A histidine on a strand of the target, a bacterial DUF2958 domain-containing protein, lay at the heart of the binding site, among hydrophobic side chains and acidic residues. The binder was an 82-residue miniprotein that faced this surface with its first helix. All structures and binding outcomes here were computed rather than measured, so experiments could disagree with them.

Target sequence: MKLLTKEIEKKLPPLSTNDNKKPEDIQIIIKFFHAYSNWTWYAIEGEREGDDFVFYGYVRGCENELGHFSLSELEEIRIKGIGIERDMYFGKHSLAEAMAKRL

Starting binder sequence: NKKKSLDEWLRFKAERIKSKLQFAIRVLRRKNSEETRKALIESLEEFERVVKKLEKEASPELRKELEELIKIMEEKVKEALQ

A model of the two together, with the target as the first chain:
């Protein structure tokens, strides 16, 4: 599955756009997930860096924390032979909802 | 006690700049070059500038946490540059 399309990329504000917003006022743009694990990435910002793309958002996994992660990092992940997917049915949700485990 | 919403806001900002520095470390580890080493050093400098600004507004307890964070991240960058 293609994780980042031109249409989705247009929706992402640049890195640091949400610097002065509270989590309740920050919209999650993309949800990435692994179908056979608890790993989930909620991207709120992103921009191109060279031949790669860097996101910022909330990462749920072994630890749950805010983090930067890249498209190449997501594309390299294989767990039980299964790669990362983009949630095609993800609705409008705030960063606060993800951090409070309401998603 | 004092209003925790300010310290939570400051922690939120600190996590962002810490994450950016951690990412720069991962980039260097995947490709160790003059450019990625320079980018890591610049990211550490930015991290220190931002965190020191946050310290000025932080409670005494958070300030100590931020000072310890600076020490930890300086050591991690030093190790990555070896």
């Amino acid at each position: 599955m293609k994780l980042l399309t031109k249409e989705i990329e247009k929706k992402l504000p640049p890195l640091s756009t949400n610097d002065n917003k509270k989590p309740e006022d920050i919209q999650i743009i993309i949800k990435f997930f692994h179908a056979y694990s608890n790993w989930t990435w909620y991207a709120i910002e992103g921009e191109r860096e060279g031949d790669d793309f860097v996101f910022y958002g909330y990462v749920r996994g072994c630890e749950n924390e805010l983090g930067h992660f890249s498209l190449s990092e997501l594309e390299e992940i294989r767990i039980k032979g299964i790669g990362i997917e983009r949630d095609m049915y993800f609705g409008k949700h705030s960063l606060a909802e993800a951090m409070a485990k309401r998603l | 006690n004092k209003k925790k919403s300010l310290d939570e806001w400051l922690r939120f900002k600190a996590e962002r700049i810490k994450s950016k520095l951690q990412f720069a470390i991962r980039v260097l580890r995947r490709k160790n070059s003059e450019e990625t080493r320079k980018a890591l050093i610049e990211s550490l400098e930015e991290f220190e500038r931002v965190v020191k600004k946050l310290e000025k507004e932080a409670s005494p307890e958070l300030r100590k946490e931020l000072e310890e964070l600076i020490k930890i991240m300086e050591e991690k960058v030093k190790e990555a540059l070896q």

Each variant carried substitutions in the binder and was compared with its parent, the best design up to that point.

## Variant 1

The F12->Y variant was predicted to perform far worse against the target than the parent. Both rings rested on target L66, so the contacts did not explain the cost of the added hydroxyl.

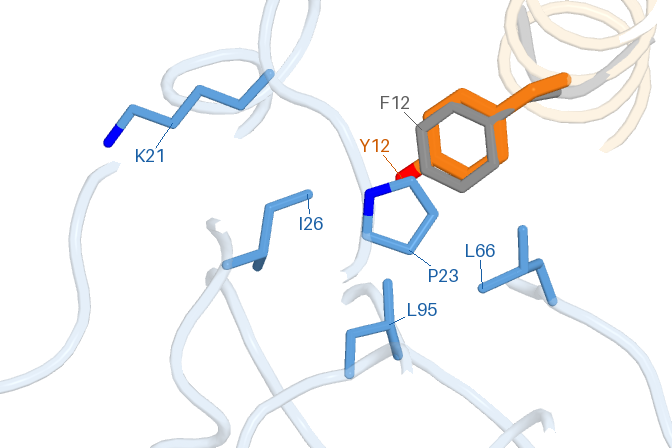
Binder F12->Y, with the old side chain in gray, the new one in orange, and target residues including P23 and L66 in blue. These views use one predicted model apiece and draw its polar contacts as dashes; the text goes by what most predictions agree on, which may be fewer bonds.

## Variant 2

F12->K + F23->K was modelled as highly detrimental to binding. In the parent, binder F12 lay against target L66, and binder F23 covered target V54, H68, F69 and S70. The variant could not be placed reliably. Charged lysines probably replaced this nonpolar packing poorly, although neither was tested alone.

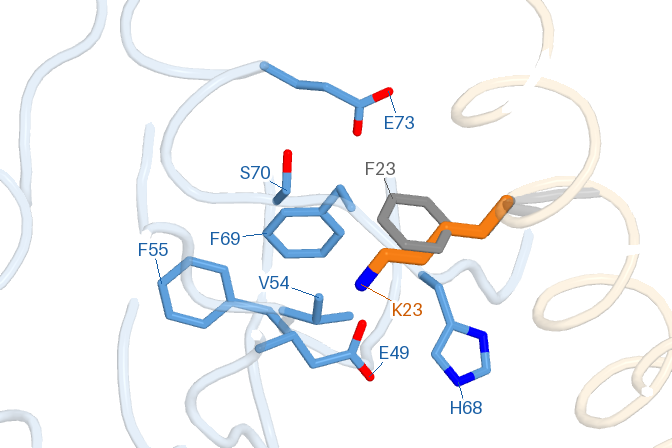
F23->K, superimposed on the parent's pose, near target V54, H68, F69 and S70.

## Variant 3

For S19->H + K20->T, the predicted binding advantage went to the parent by a wide margin. Binder S19 had fitted against target G67 and hydrogen-bonded to the backbone and side chain of target H68, which also bonded to the backbone of binder K20. No dependable complex emerged, possibly because histidine was too bulky for so close an approach.

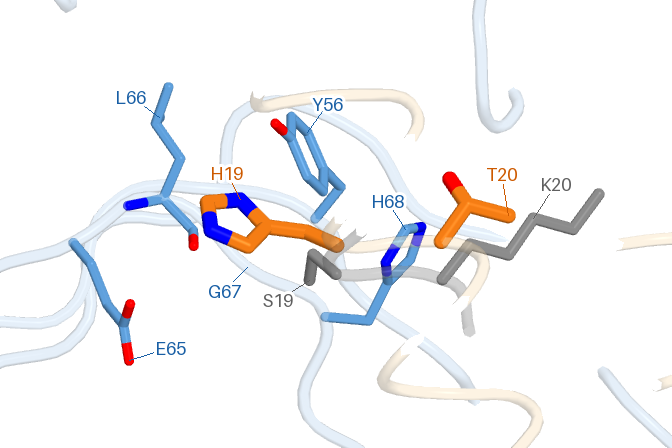
S19->H + K20->T beside target Y56, G67 and H68.

## Variant 4

The V27->K variant outperformed the parent in predicted binding and was carried forward. Valine had made no lasting contact, whereas the longer, positively charged lysine formed a salt bridge with target E49. This added pairing probably accounted for the gain.

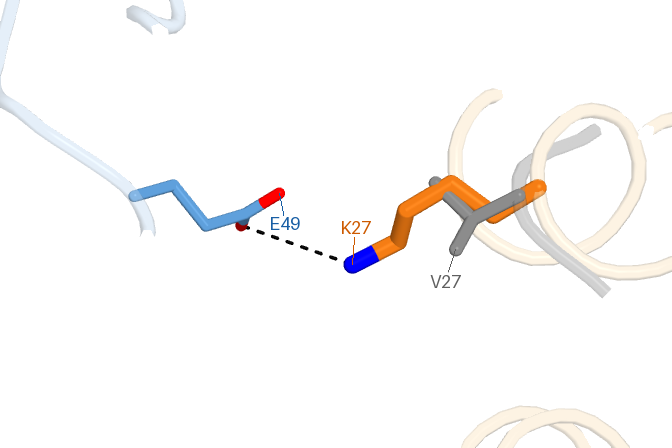
V27->K with target E49.

## Variant 5

R30->A was expected to weaken binding relative to the parent. The arginine had hydrogen-bonded to target S72 and formed a salt bridge with target E76, both helical residues. Alanine, short and uncharged, kept neither interaction.

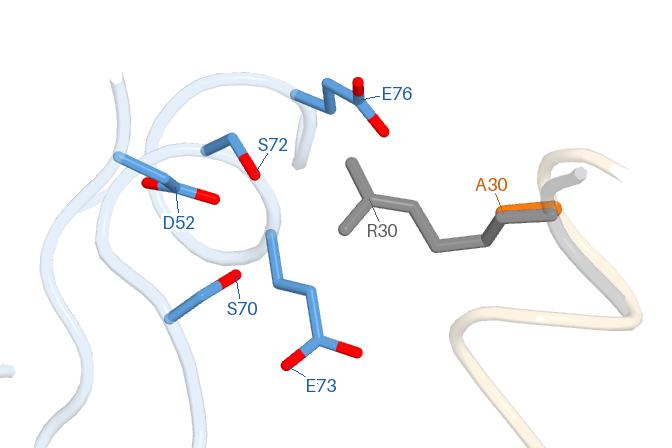
R30->A near target S72, E73 and E76.

## Variant 6

Between F23->R and the parent, computed binding strongly favored the parent. Arginine paired with target E49 and still lay against H68, but gave up the ring's packing on V54, F69 and S70. Other contacts shifted too: binder S19 met target Y56 and lost target G67 and the H68 backbone. A new salt bridge apparently could not make up for the broad aromatic contact.

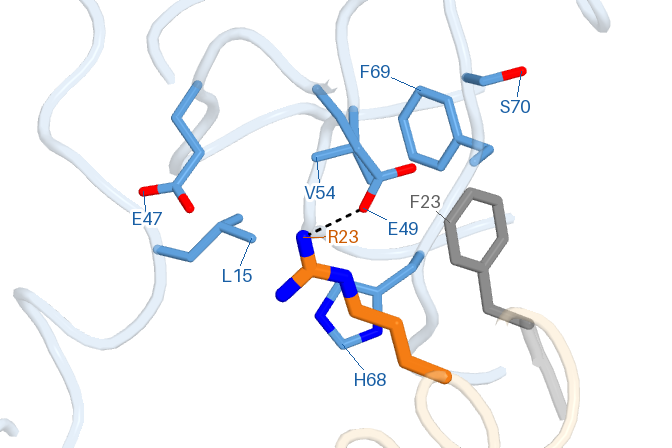
F23->R among target E49, V54, H68 and F69.

## Variant 7

The R16->Y + F23->H variant was predicted to bind less well than the parent. Binder Y16 hydrogen-bonded to target S16 and touched target Y56 and H68, but lacked the arginine's salt bridges to target D19 and E45. Binder H23 kept contact with target V54 and H68 while losing F69 and S70. Either loss could have contributed.

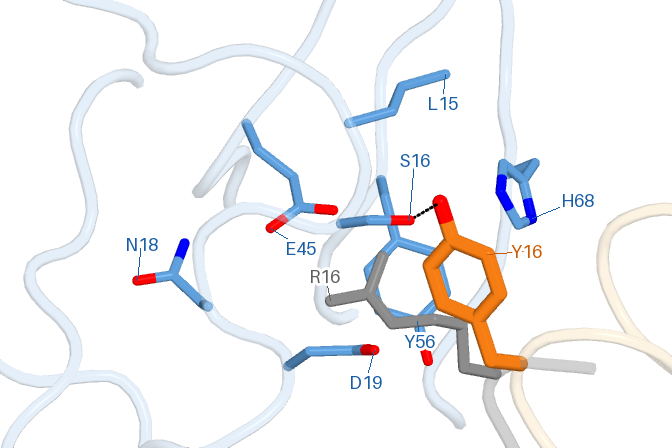
R16->Y near target S16, D19, E45 and Y56.

## Variant 8

S19->L was computed to be strongly detrimental to binding. Leucine only grazed target Y56, L66 and H68, and had no hydroxyl to maintain the serine's hydrogen bonds. The backbone bond from binder K20 to target H68 also disappeared, and binder F12 moved from target L66 to D19. This single substitution suggested that position 19 needed a small hydrogen-bonding side chain.

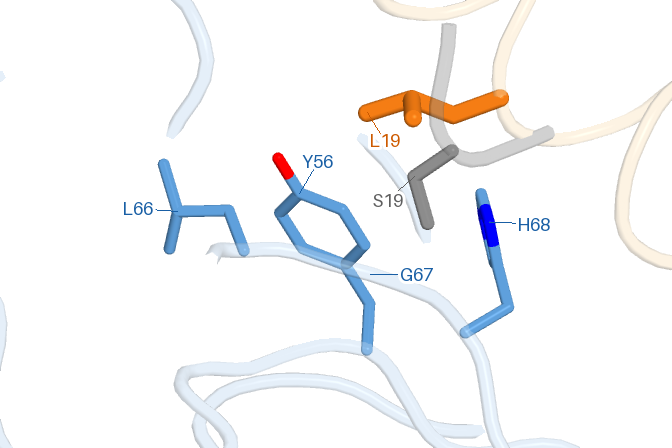
S19->L facing target Y56, L66, G67 and H68.

## Variant 9

E15->H + K20->R tied with the parent in predicted binding, and the parent was retained. Histidine removed a negative charge near target E65 and leaned on L66. Arginine paired with target E49 and lay against H68, in place of the earlier backbone hydrogen bond. Losses elsewhere may have offset these gains, since binder S19 left target G67 and binder F12 exchanged target L66 for D19.

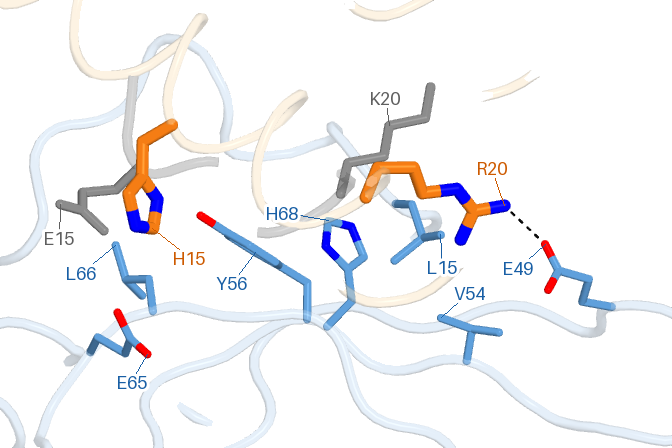
E15->H + K20->R near target E49, E65, L66 and H68.

## Variant 10

The R16->S + R26->I variant fared far worse than the parent in the predictions, and its position on the target was uncertain. Binder R16 had formed salt bridges with target D19 and E45, while binder R26 had engaged target E73 and the H68 backbone. Neither replacement offered the charge or reach that these interactions probably required.

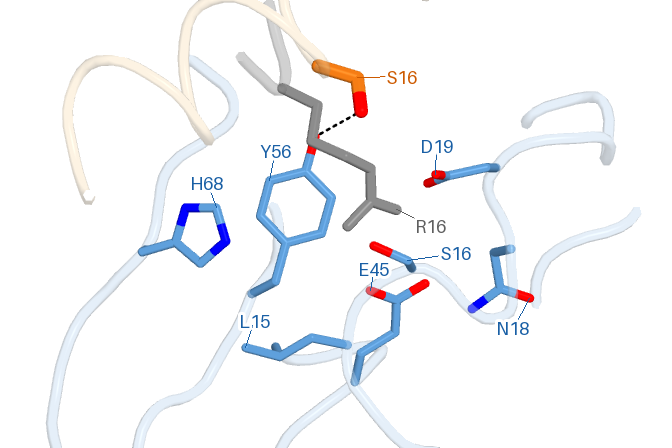
R16->S near target D19, E45 and Y56.

## Variant 11

S19->A + R26->A + K27->R was expected to impair binding severely. Binder R27 preserved the salt bridge to target E49, but binder A19 merely brushed the target and A26 made no consistent contact. The hydrogen bonds from binder positions 19, 20 and 26 to target H68 were gone, and binder F23 lost target F69 and S70. The alanines were the likelier cause, although no substitution was isolated.

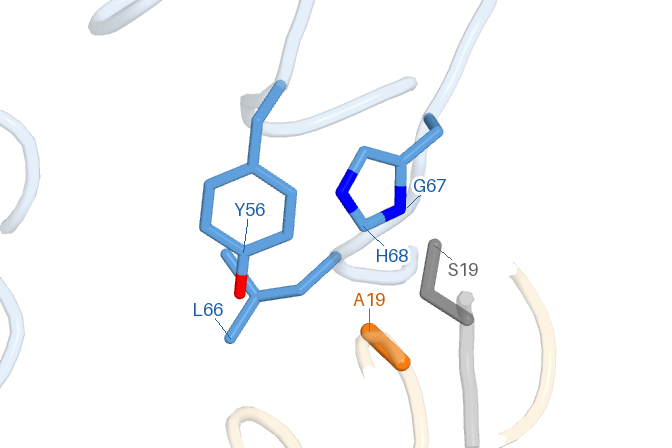
S19->A opposite target Y56, L66, G67 and H68.

## Variant 12

Against R26->P, the parent held a large advantage in modelled binding. The substitution removed the side chain that had reached target E73 and the H68 backbone, and no reliable bound arrangement was found. Proline also lacks a backbone amide hydrogen and may have distorted the binding helix.

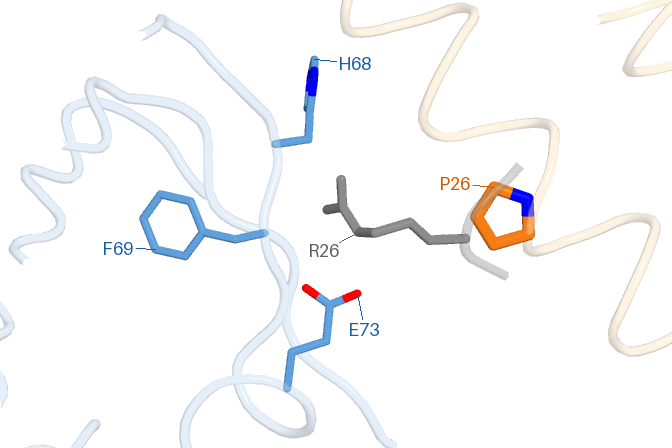
R26->P beside target H68, F69 and E73.

## Variant 13

The R16->L + K20->N + R30->Y variant was predicted to bind far more weakly than the parent. Its placement was too uncertain to assign new contacts. Losing the arginines that had paired with target D19, E45 and E76 was a plausible cause, while the effect of asparagine near target H68 remained unresolved.

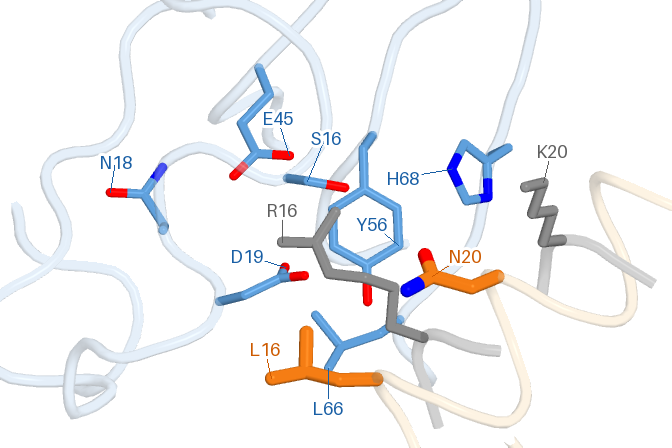
R16->L + K20->N near target D19, E45, Y56 and H68.

## Variant 14

K13->G + E15->D + S19->D was computed to be very harmful to binding, and gave no well-defined complex. Binder K13 had only skimmed target D19 and N20, but glycine may have loosened the helix. Aspartate kept a negative charge at position 15, previously close to target E65, and added another where serine had bonded to target H68. Extra negative charge probably suited this acidic site poorly.

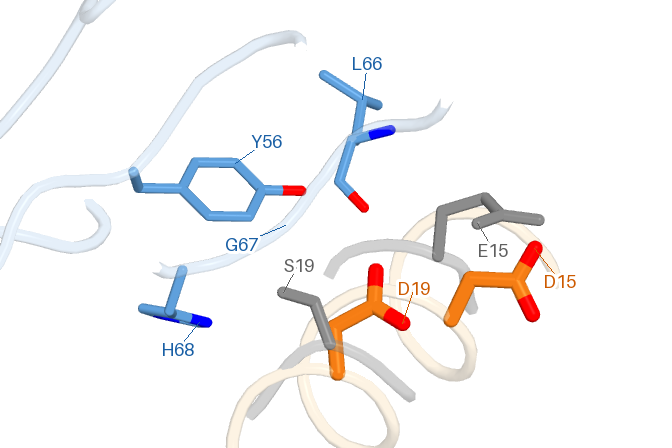
E15->D + S19->D beside target L66, G67 and H68.

## Variant 15

For E15->T + K20->L, the predicted binding advantage went to the variant, which became the parent. Threonine packed against target L66 and removed the like charge near E65. Leucine lay against target H68, replacing the backbone hydrogen bond. Relief of repulsion and added packing may both have helped, although the tie in variant 9 indicated that removing the glutamate did not guarantee a gain.

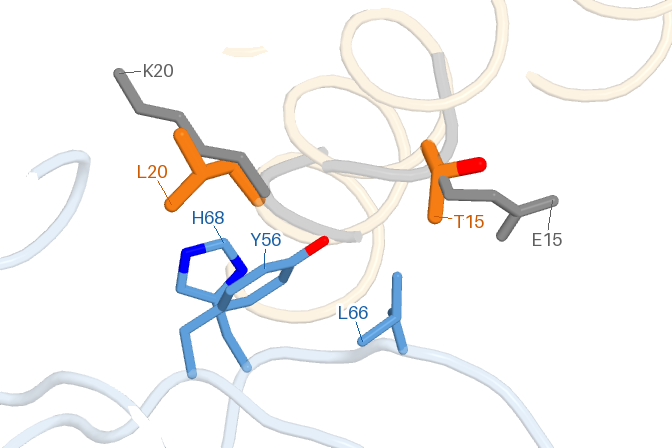
E15->T + K20->L with target Y56, L66 and H68.

## Variant 16

The K3->Q + F12->L + L20->K variant was predicted to perform better than the parent and replaced it. Binder position 3 made no stable contact in either form. Binder F12 had by now touched both target P23 and L66, and leucine kept only P23. The restored K20 regained its backbone bond to target H68, and binder W9 gained contact with target K22. The benefit could not be assigned to one substitution, but leucine at position 20 was evidently dispensable.

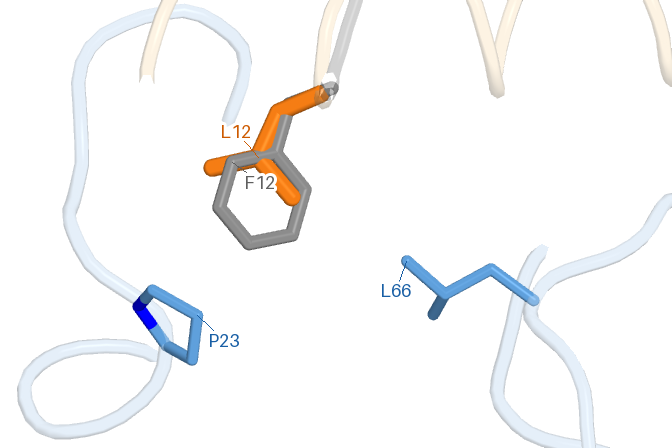
F12->L with target P23 and L66.

## Variant 17

R16->I + R30->Q was expected to reduce binding sharply relative to the parent. Binder R16 had paired with target D19 and E45 and rested on Y56, while binder R30 had engaged target S72, E73 and E76. The variant had no trustworthy placement, plausibly because shorter, neutral side chains removed salt bridges at widely separated points on the helix.

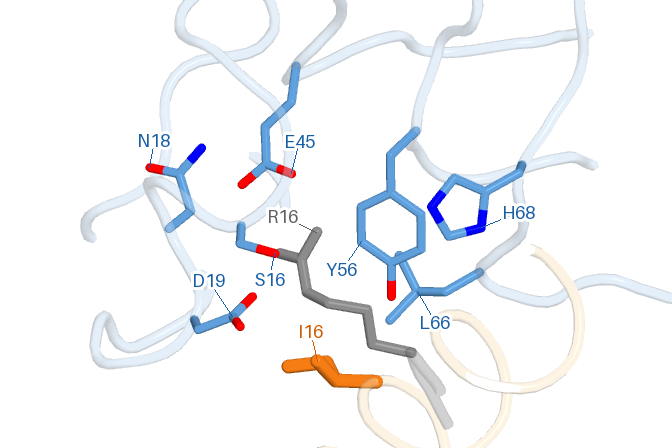
R16->I near target D19, E45 and Y56.

## Best design and preferences of the target

Variant 16 ranked highest, with far better predicted binding than the starting design. It differed from the start by K3->Q + F12->L + E15->T + V27->K.

Final binder sequence: NKQKSLDEWLRLKATRIKSKLQFAIRKLRRKNSEETRKALIESLEEFERVVKKLEKEASPELRKELEELIKIMEEKVKEALQ

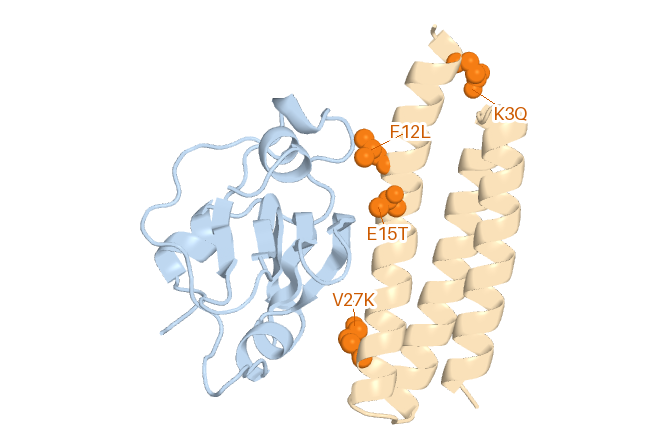
The final complex, with the target in pale blue, the binder in pale orange and the side chains that differ from the start as orange spheres.

The predictions favored a helix held closely against target H68. Binder S19 supplied a small hydrogen-bonding side chain there, supported by the K20 backbone, and binder F23 spread a nonpolar ring across target V54, H68, F69 and S70. Around this center, long basic side chains met the target's acids: binder R16 with D19 and E45, R26 with E73, K27 with E49, and R30 with E76. Earlier in the helix, the best design placed W9 and L12 against the target loop from N20 to P23, with binder K13 hydrogen-bonded to target N20 and an uncharged T15 on target L66.

The predictions disfavored tyrosine at binder position 12, leucine at 19, arginine at 23, proline at 26 and alanine at 30, each tested alone. Every variant that replaced S19, F23 or any of R16, R26 and R30 ranked below its parent, although R16 was changed only in combination. Overall, they favored keeping the serine, the phenylalanine and the surrounding positive charges intact while varying the positions beside them.